Stepwise replacements in a minibinder against a Rothia DoxX family protein

The target is a DoxX family protein from unclassified Rothia, or possibly one domain of it.

Target sequence: MILSQLASRTALASIFLLGGKSQVENAEYIGGAVSSVAKKYNLLVEGTQVAKLSGITMATLGTTLALGLAPRTSAVVLAGMLVPTTVIGHPFWSMEDGAEKTNHTISAIKNLSIIGGLLHLATKK

Starting binder, 89 residues: GFLVIFLKAMMSFFKPAREEAKSDLLKARILRAALAGFLDHIDDFIKTLVERIGPDSPEAKEELEEAEEILEEMRELFEEFVEEIEEQQ

The predicted pose of the binder on its target:
């Protein structure tokens, strides 16, 4: 339809397609971080399996977002998933000052921007 | 809890995505592959969760039962979707 809407949808989808694939492929490493957070909150989860499920879910919804199949629902679920993904992957509030904290803070802000784009897409048209 | 909310969200996506895909065989084939992958991973996740919690845990029993109901409906809708694609060739 509108070129800017197609570009926005495609750009947002690509993040989750590639990110989801990477998360499934690196599920063991990511699962360590998930397990650490889960134990802190007394959650009974297997970190590798959570990372795999999360990764495939993002890839699935990124696929449907790109194809325009239920794009509003896809956008809402992806936005919701990005919140815990950011908390687990970019916990800048608990890090010592330095380059690593700065990089995680920037990544968290980038994820917030992506959430904003997804919520805008979900509430339009 | 969170598992039921997640599965309800996925169901709310699955139903319209399936209907919208029926009009385009290429989109339907891609969606089938994506949903097959999702269902396989959720099965592994549920199996792991049951092993850790145990089937008699009262805190998780009601949520796990509700989650399994939703997941069974998803599997049925997926199988119906697959049959519809195969009828189209």
């Amino acid at each position: 339809m509108i070129l800017s809407q197609l570009a926005s949808r495609t750009a947002l989808a690509s993040i989750f397609l590639l990110g989801g694939k990477s998360q499934v492929e690196n599920a063991e490493y990511i699962g360590g971080a998930v397990s650490s957070v889960a134990k802190k909150y007394n959650l009974l989860v297997e970190g590798t399996q959570v990372a795999k499920l999360s990764g495939i879910t993002m890839a699935t919804l990124g696929t449907t977002l790109a194809l325009g199949l239920a794009p509003r629902t896809s956008a809402v679920v992806l936005a919701g998933m990005l919140v815990p993904t950011t908390v687990i992957g970019h916990p800048f509030w608990s890090m010592e000052d330095g380059a690593e904290k700065t990089n995680h803070t920037i990544s968290a802000i980038k994820n917030l921007s992506i959430i904003g784009g997804l919520l805008h897409l979900a509430t339009k048209k | 809890g969170f598992l039921v909310i997640f599965l309800k969200a996925m169901m709310s996506f699955f139903k319209p995505a399936r209907e919208e895909a029926k009009s385009d065989l290429l989109k339907a084939r891609i969606l089938r592959a994506a949903l097959a992958g999702f269902l396989d991973h959720i099965d592994d996740f549920i199996k792991t969760l049951v092993e850790r919690i145990g089937p008699d845990s009262p805190e998780a029993k009601e949520e796990l039962e509700e989650a399994e109901e939703i997941l069974e409906e998803m599997r049925e809708l997926f199988e119906e979707f697959v049959e519809e694609i195969e009828e189209q060739q």

All structures and effects here are computed rather than measured, by comparing predicted interfaces.

1. F6I is predicted to be severely damaging. In the starting design, which is the first incumbent, F6 on binder helix 1 rests against target T57. With isoleucine there, the complex cannot be modelled reliably, so new contacts cannot be read. Both side chains are hydrophobic, but isoleucine is shorter and branches next to the backbone, which suggests that the site needs the reach or flat face of the ring. The incumbent stays.

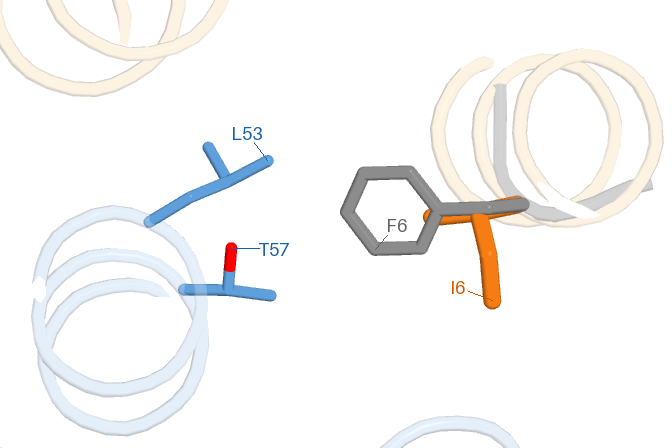
F6I laid onto the earlier design's pose near target L53 and T57, with the old side chain in gray, the new one in orange and target residues in blue. The close-ups each come from a single predicted structure, whose polar contacts are dashed; some don't hold up in repeat predictions, and the text doesn't count them.

2. With P16F+F45L, predicted affinity is lower. In the incumbent, P16 on helix 1 meets A70 in a target loop, while F45 on helix 2 covers Q49, V50 and L53 of a target helix. The variant puts a bulky ring in place of the compact proline and a smaller side chain in place of F45. Its placement on the target is uncertain, and either replacement could be responsible. Neither is kept.

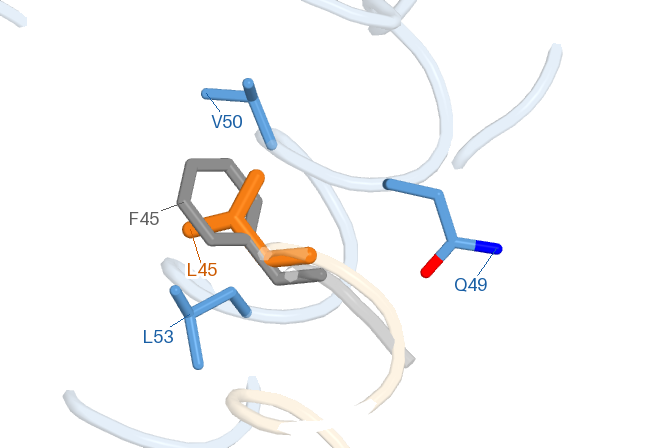
F45L laid onto the earlier design's pose, with target Q49, V50 and L53.

3. F38Y lowers predicted affinity sharply. F38, on binder helix 2, lies against target L53 in the incumbent, whereas the variant has no dependable binding geometry. Tyrosine differs only by a hydroxyl at the tip of the ring. A plausible reading is that this position has no room for the extra group, or buries it without a hydrogen-bond partner. F38 is retained.

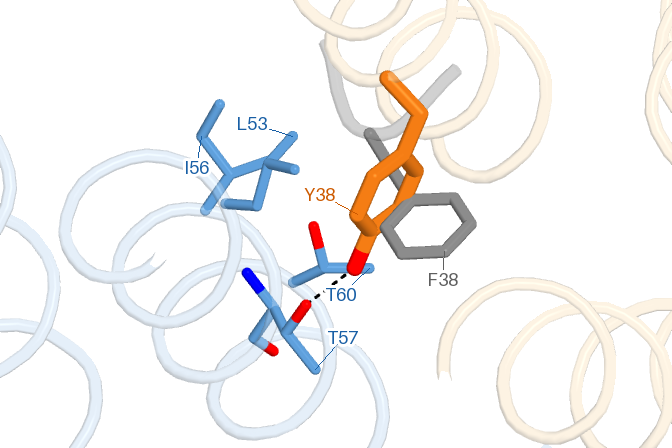
F38Y with target L53, I56, T57 and T60.

4. I42A is predicted to be advantageous. I42 on helix 2 contacts target L53, which the alanine only grazes. Elsewhere, binder F6 gains contact with L53, and binder R52 loses contact with target V45. Trimming the isoleucine may let the helices settle so that the F6 ring reaches the leucine, a reminder that a direct contact is not always worth keeping. This variant becomes the incumbent.

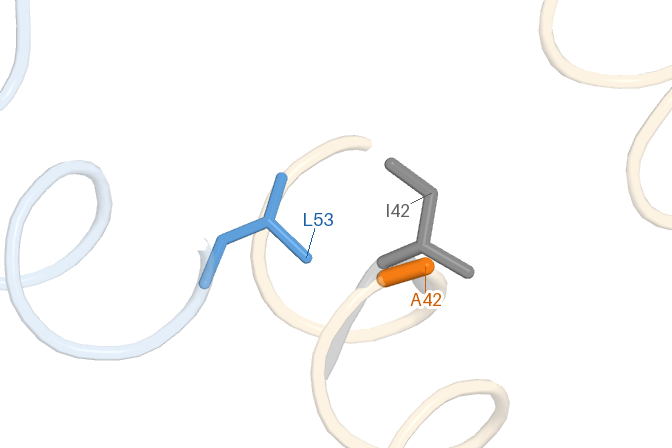
I42A with target L53.

5. Predicted affinity is higher with I53F. Binder I53, on helix 2, touched target L44 in the starting design but has no consistent partner in the incumbent. Phenylalanine reaches both L44 and V45, hydrophobic residues in a target loop, so the longer side chain probably helps by covering nonpolar surface that isoleucine misses. The incumbent now carries I42A+I53F.

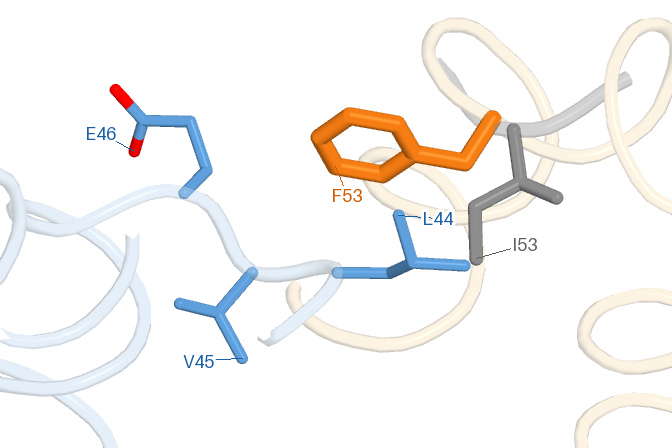
I53F with target L44, V45 and E46.

6. P16Y+F45L is predicted to be tolerated, with little net change. Y16 only brushes target A70 and T73, where proline sat against A70, and L45 keeps target Q49 and L53 but gives up V50. Binder A17 gains contact with target L69, and binder H41 and A42 with L53. Meanwhile binder K27 loses its packing against target L67, and binder L31 leaves L69. These shifts may cancel out. Leucine at 45 can evidently be accommodated, though both the accompanying replacement and the incumbent differ from those in variant 2. The pair is not adopted.

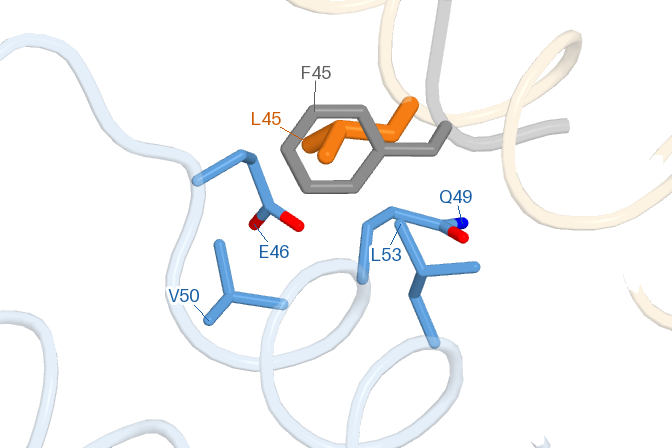
F45L with target E46, Q49, V50 and L53.

7. A17Q leaves predicted affinity about where it was. On helix 1, A17 is only marginally in contact with target L69 and A70, whereas glutamine lies along L69 and hydrogen-bonds to the A70 backbone. Binder F14, E20 and A34 also pick up target T60, L69 and T63, respectively. However, binder M10 loses target L61, F13 loses T60 and P16 loses A70. The new hydrogen bond seems to come with a rearrangement that costs as much as it gives, and A17 stays.

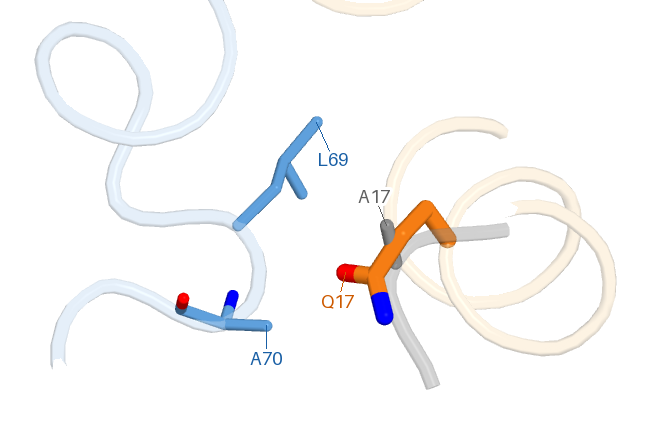
A17Q with target L69 and A70.

8. A21E+L31Y is predicted to do heavy damage. In the incumbent, A21 on helix 1 and L31 on helix 2 both touch target L69, and the variant cannot be placed on the target with any certainty. A charged glutamate beside a leucine may be unfavorable, and tyrosine may crowd the same spot, but the two effects cannot be separated. Both replacements are dropped.

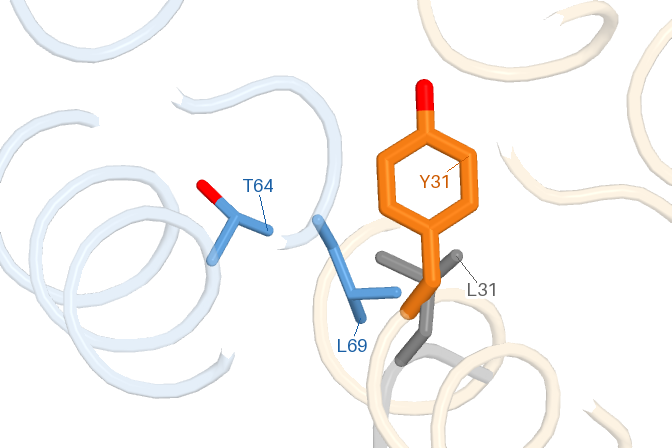
L31Y with target T64 and L69.

9. For I30L+D44Q, predicted affinity falls. Both positions are on binder helix 2. Leucine at 30 contacts target L67 just as isoleucine did, and glutamine at 44 stays as peripheral to target Q49 as aspartate was. The contacts do not explain the loss, and the incumbent is unchanged.

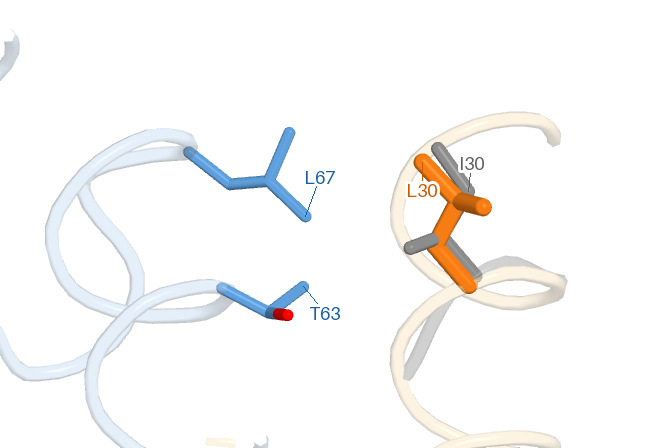
I30L with target T63 and L67.

10. R52Q+F53S is predicted to be roughly neutral. On helix 2, glutamine at 52 lies against target E46 as arginine did, while serine at 53 loses target V45 and only skims L44. This tempers the lesson of variant 5: phenylalanine improves on isoleucine, yet its loop contacts appear dispensable, at least alongside R52Q. The contacts do not show what makes up for their loss. The incumbent keeps R52 and F53.

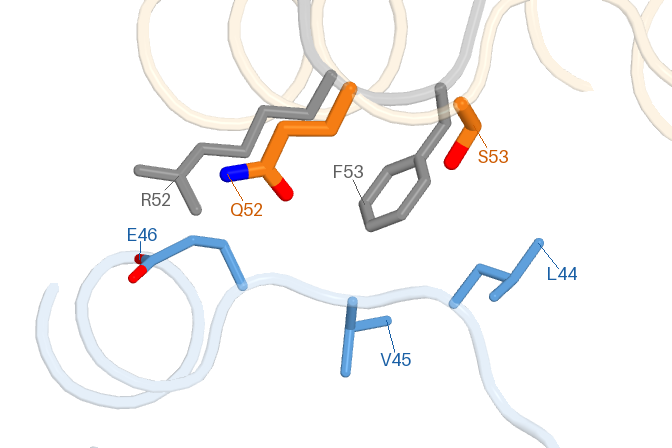
R52Q+F53S with target L44, V45 and E46.

11. F38I+L49Y is predicted to be damaging. In the incumbent, F38 sits against target L53 and T57, but isoleucine makes only glancing contact with these and T60. Further along helix 2, L49 is at the fringe of the target loop, where tyrosine engages L44 and hydrogen-bonds to its backbone. Binder F2 gains target V50 and binder A17 gains L69, while binder M10, F13 and P16 lose target L61, T60 and A70, respectively. Looser packing at 38 may outweigh the new loop contacts, although neither replacement is isolated here. The variant is set aside.

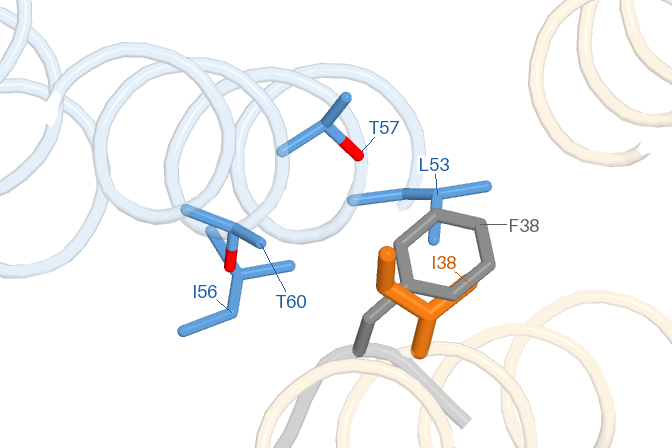
F38I with target L53, I56, T57 and T60.

12. Predicted affinity is far lower with F13P+K27M. In the incumbent, F13 on helix 1 spreads over target T60, L61, T64, A70 and T73. K27 on helix 2 hydrogen-bonds to the backbone of target L67 and lies against L67 and L69. The variant yields no trustworthy arrangement of the complex. Proline removes the ring and tends to disrupt a helix, and methionine lacks the amino group that makes the hydrogen bond, so either could account for the result. Neither is carried forward.

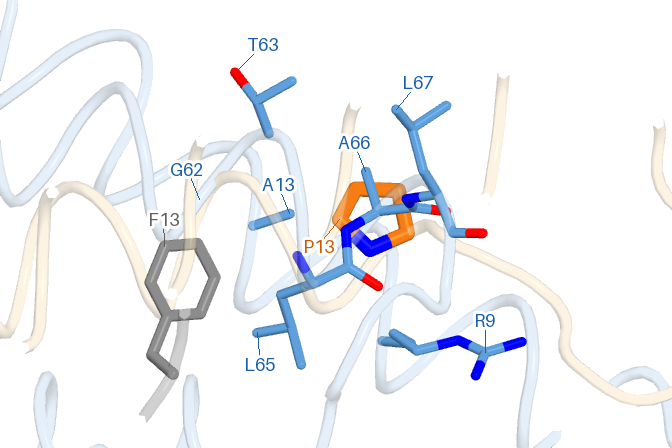
F13P laid onto the earlier design's pose, with target R9, A13, G62, T63, L65, A66 and L67.

13. E20Q+F45Y raises predicted affinity. Q20 on helix 1 keeps the hydrogen bond to the target A70 backbone while shedding a negative charge. Y45 on helix 2 retains target Q49, V50 and L53 and extends to E46. Binder A17 gains target L69, and A60 on binder helix 3 reaches target L44, while binder F13 loses target T60 and H41 loses target K52. Tyrosine may suit position 45 better than 38 because it borders polar residues, but the gain belongs to the pair. Both replacements join I42A+I53F in the incumbent.

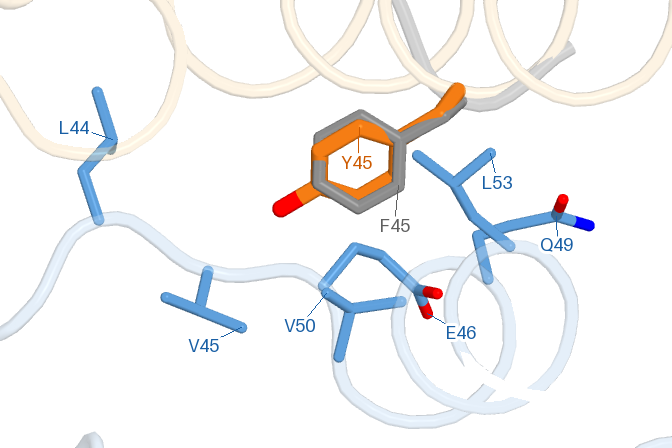
F45Y with target L44, V45, E46, Q49, V50 and L53.

14. D44E+T48V makes no appreciable difference to predicted affinity. On helix 2, residue 44 remains at the margin of target Q49, and valine at 48 meets target E46 and Q49 as threonine did. The two are nearly the same shape, so the threonine hydroxyl appears to be unnecessary here. The incumbent stands.

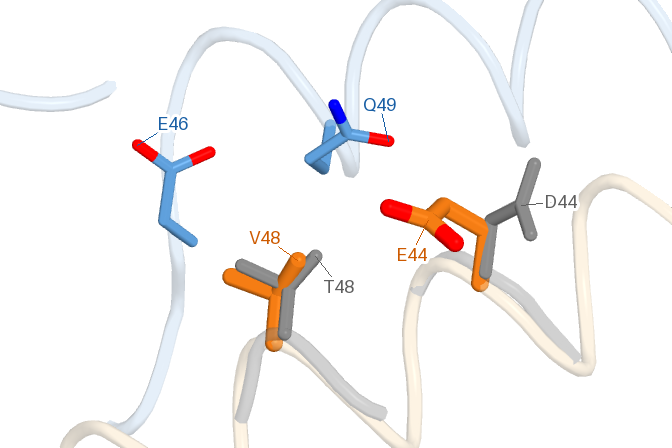
D44E+T48V with target E46 and Q49.

15. R52K is predicted to be tolerated. In this incumbent, R52 on helix 2 forms a salt bridge with target E46, while lysine keeps the charge but has only faint contact with V45 and E46. The salt bridge therefore seems to add little, as is common where water competes for charged groups. With nothing gained, R52 remains.

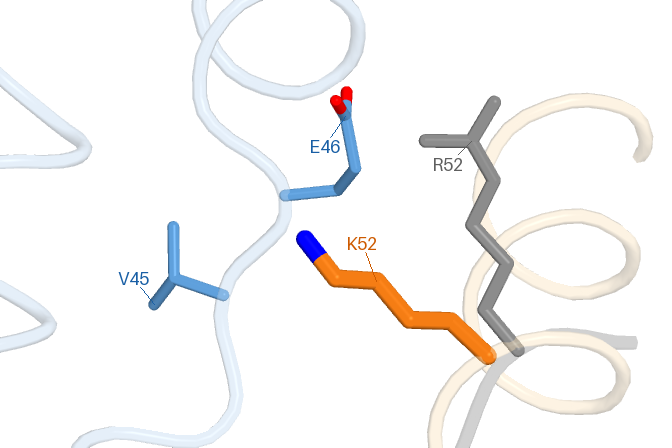
R52K with target V45 and E46.

16. F38N gives lower predicted affinity. Asparagine hydrogen-bonds to target T57 and touches I56, but loses the ring's packing against L53 and T57. A small polar group apparently cannot make up for that nonpolar coverage. Together with the tyrosine and isoleucine variants, this suggests a site that is sensitive to both shape and polarity. The replacement is not kept.

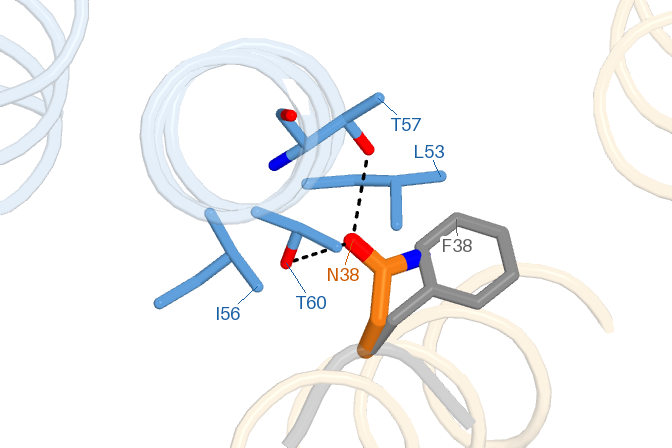
F38N with target L53, I56, T57 and T60.

The best design overall is the one from variant 13, which carries E20Q+I42A+F45Y+I53F. Its predicted affinity is far higher than that of the starting design, and its interface is modelled with confidence.

Final binder: GFLVIFLKAMMSFFKPAREQAKSDLLKARILRAALAGFLDHADDYIKTLVERFGPDSPEAKEELEEAEEILEEMRELFEEFVEEIEEQQ

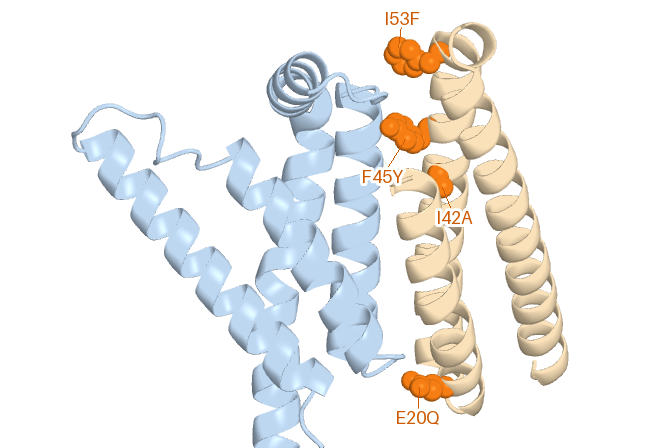
The whole final complex, with the target in pale blue, the binder in pale orange and side chains that differ from the start as orange spheres.

The predictions favor a binder that covers the target's helical surface from L53 to T64 with well-fitted nonpolar side chains. The clearest preferences are for phenylalanine at binder positions 6 and 38, both against target L53 and T57, and for alanine over isoleucine at nearby position 42. Binder M10 and F13 continue this surface toward target L61, T64 and T73, though neither was tested alone.

Around target L67, L69 and A70, the favored design uses compact or aliphatic side chains at binder positions 16, 17, 21, 30 and 31, with Q20 and K27 hydrogen-bonding to the target backbone. At the other end, it places Y45 across target E46, Q49, V50 and L53, a choice supported only together with Q20. F53 beside target L44 is preferred to isoleucine, but this edge is forgiving, and neither that ring nor the R52 salt bridge appears essential.

The predictions argue against isoleucine at binder position 6, tyrosine or asparagine at 38, and the pairs A21E+L31Y, F13P+K27M, F38I+L49Y, I30L+D44Q and P16F+F45L. Above all, they discourage giving up good nonpolar packing for an extra hydrogen bond.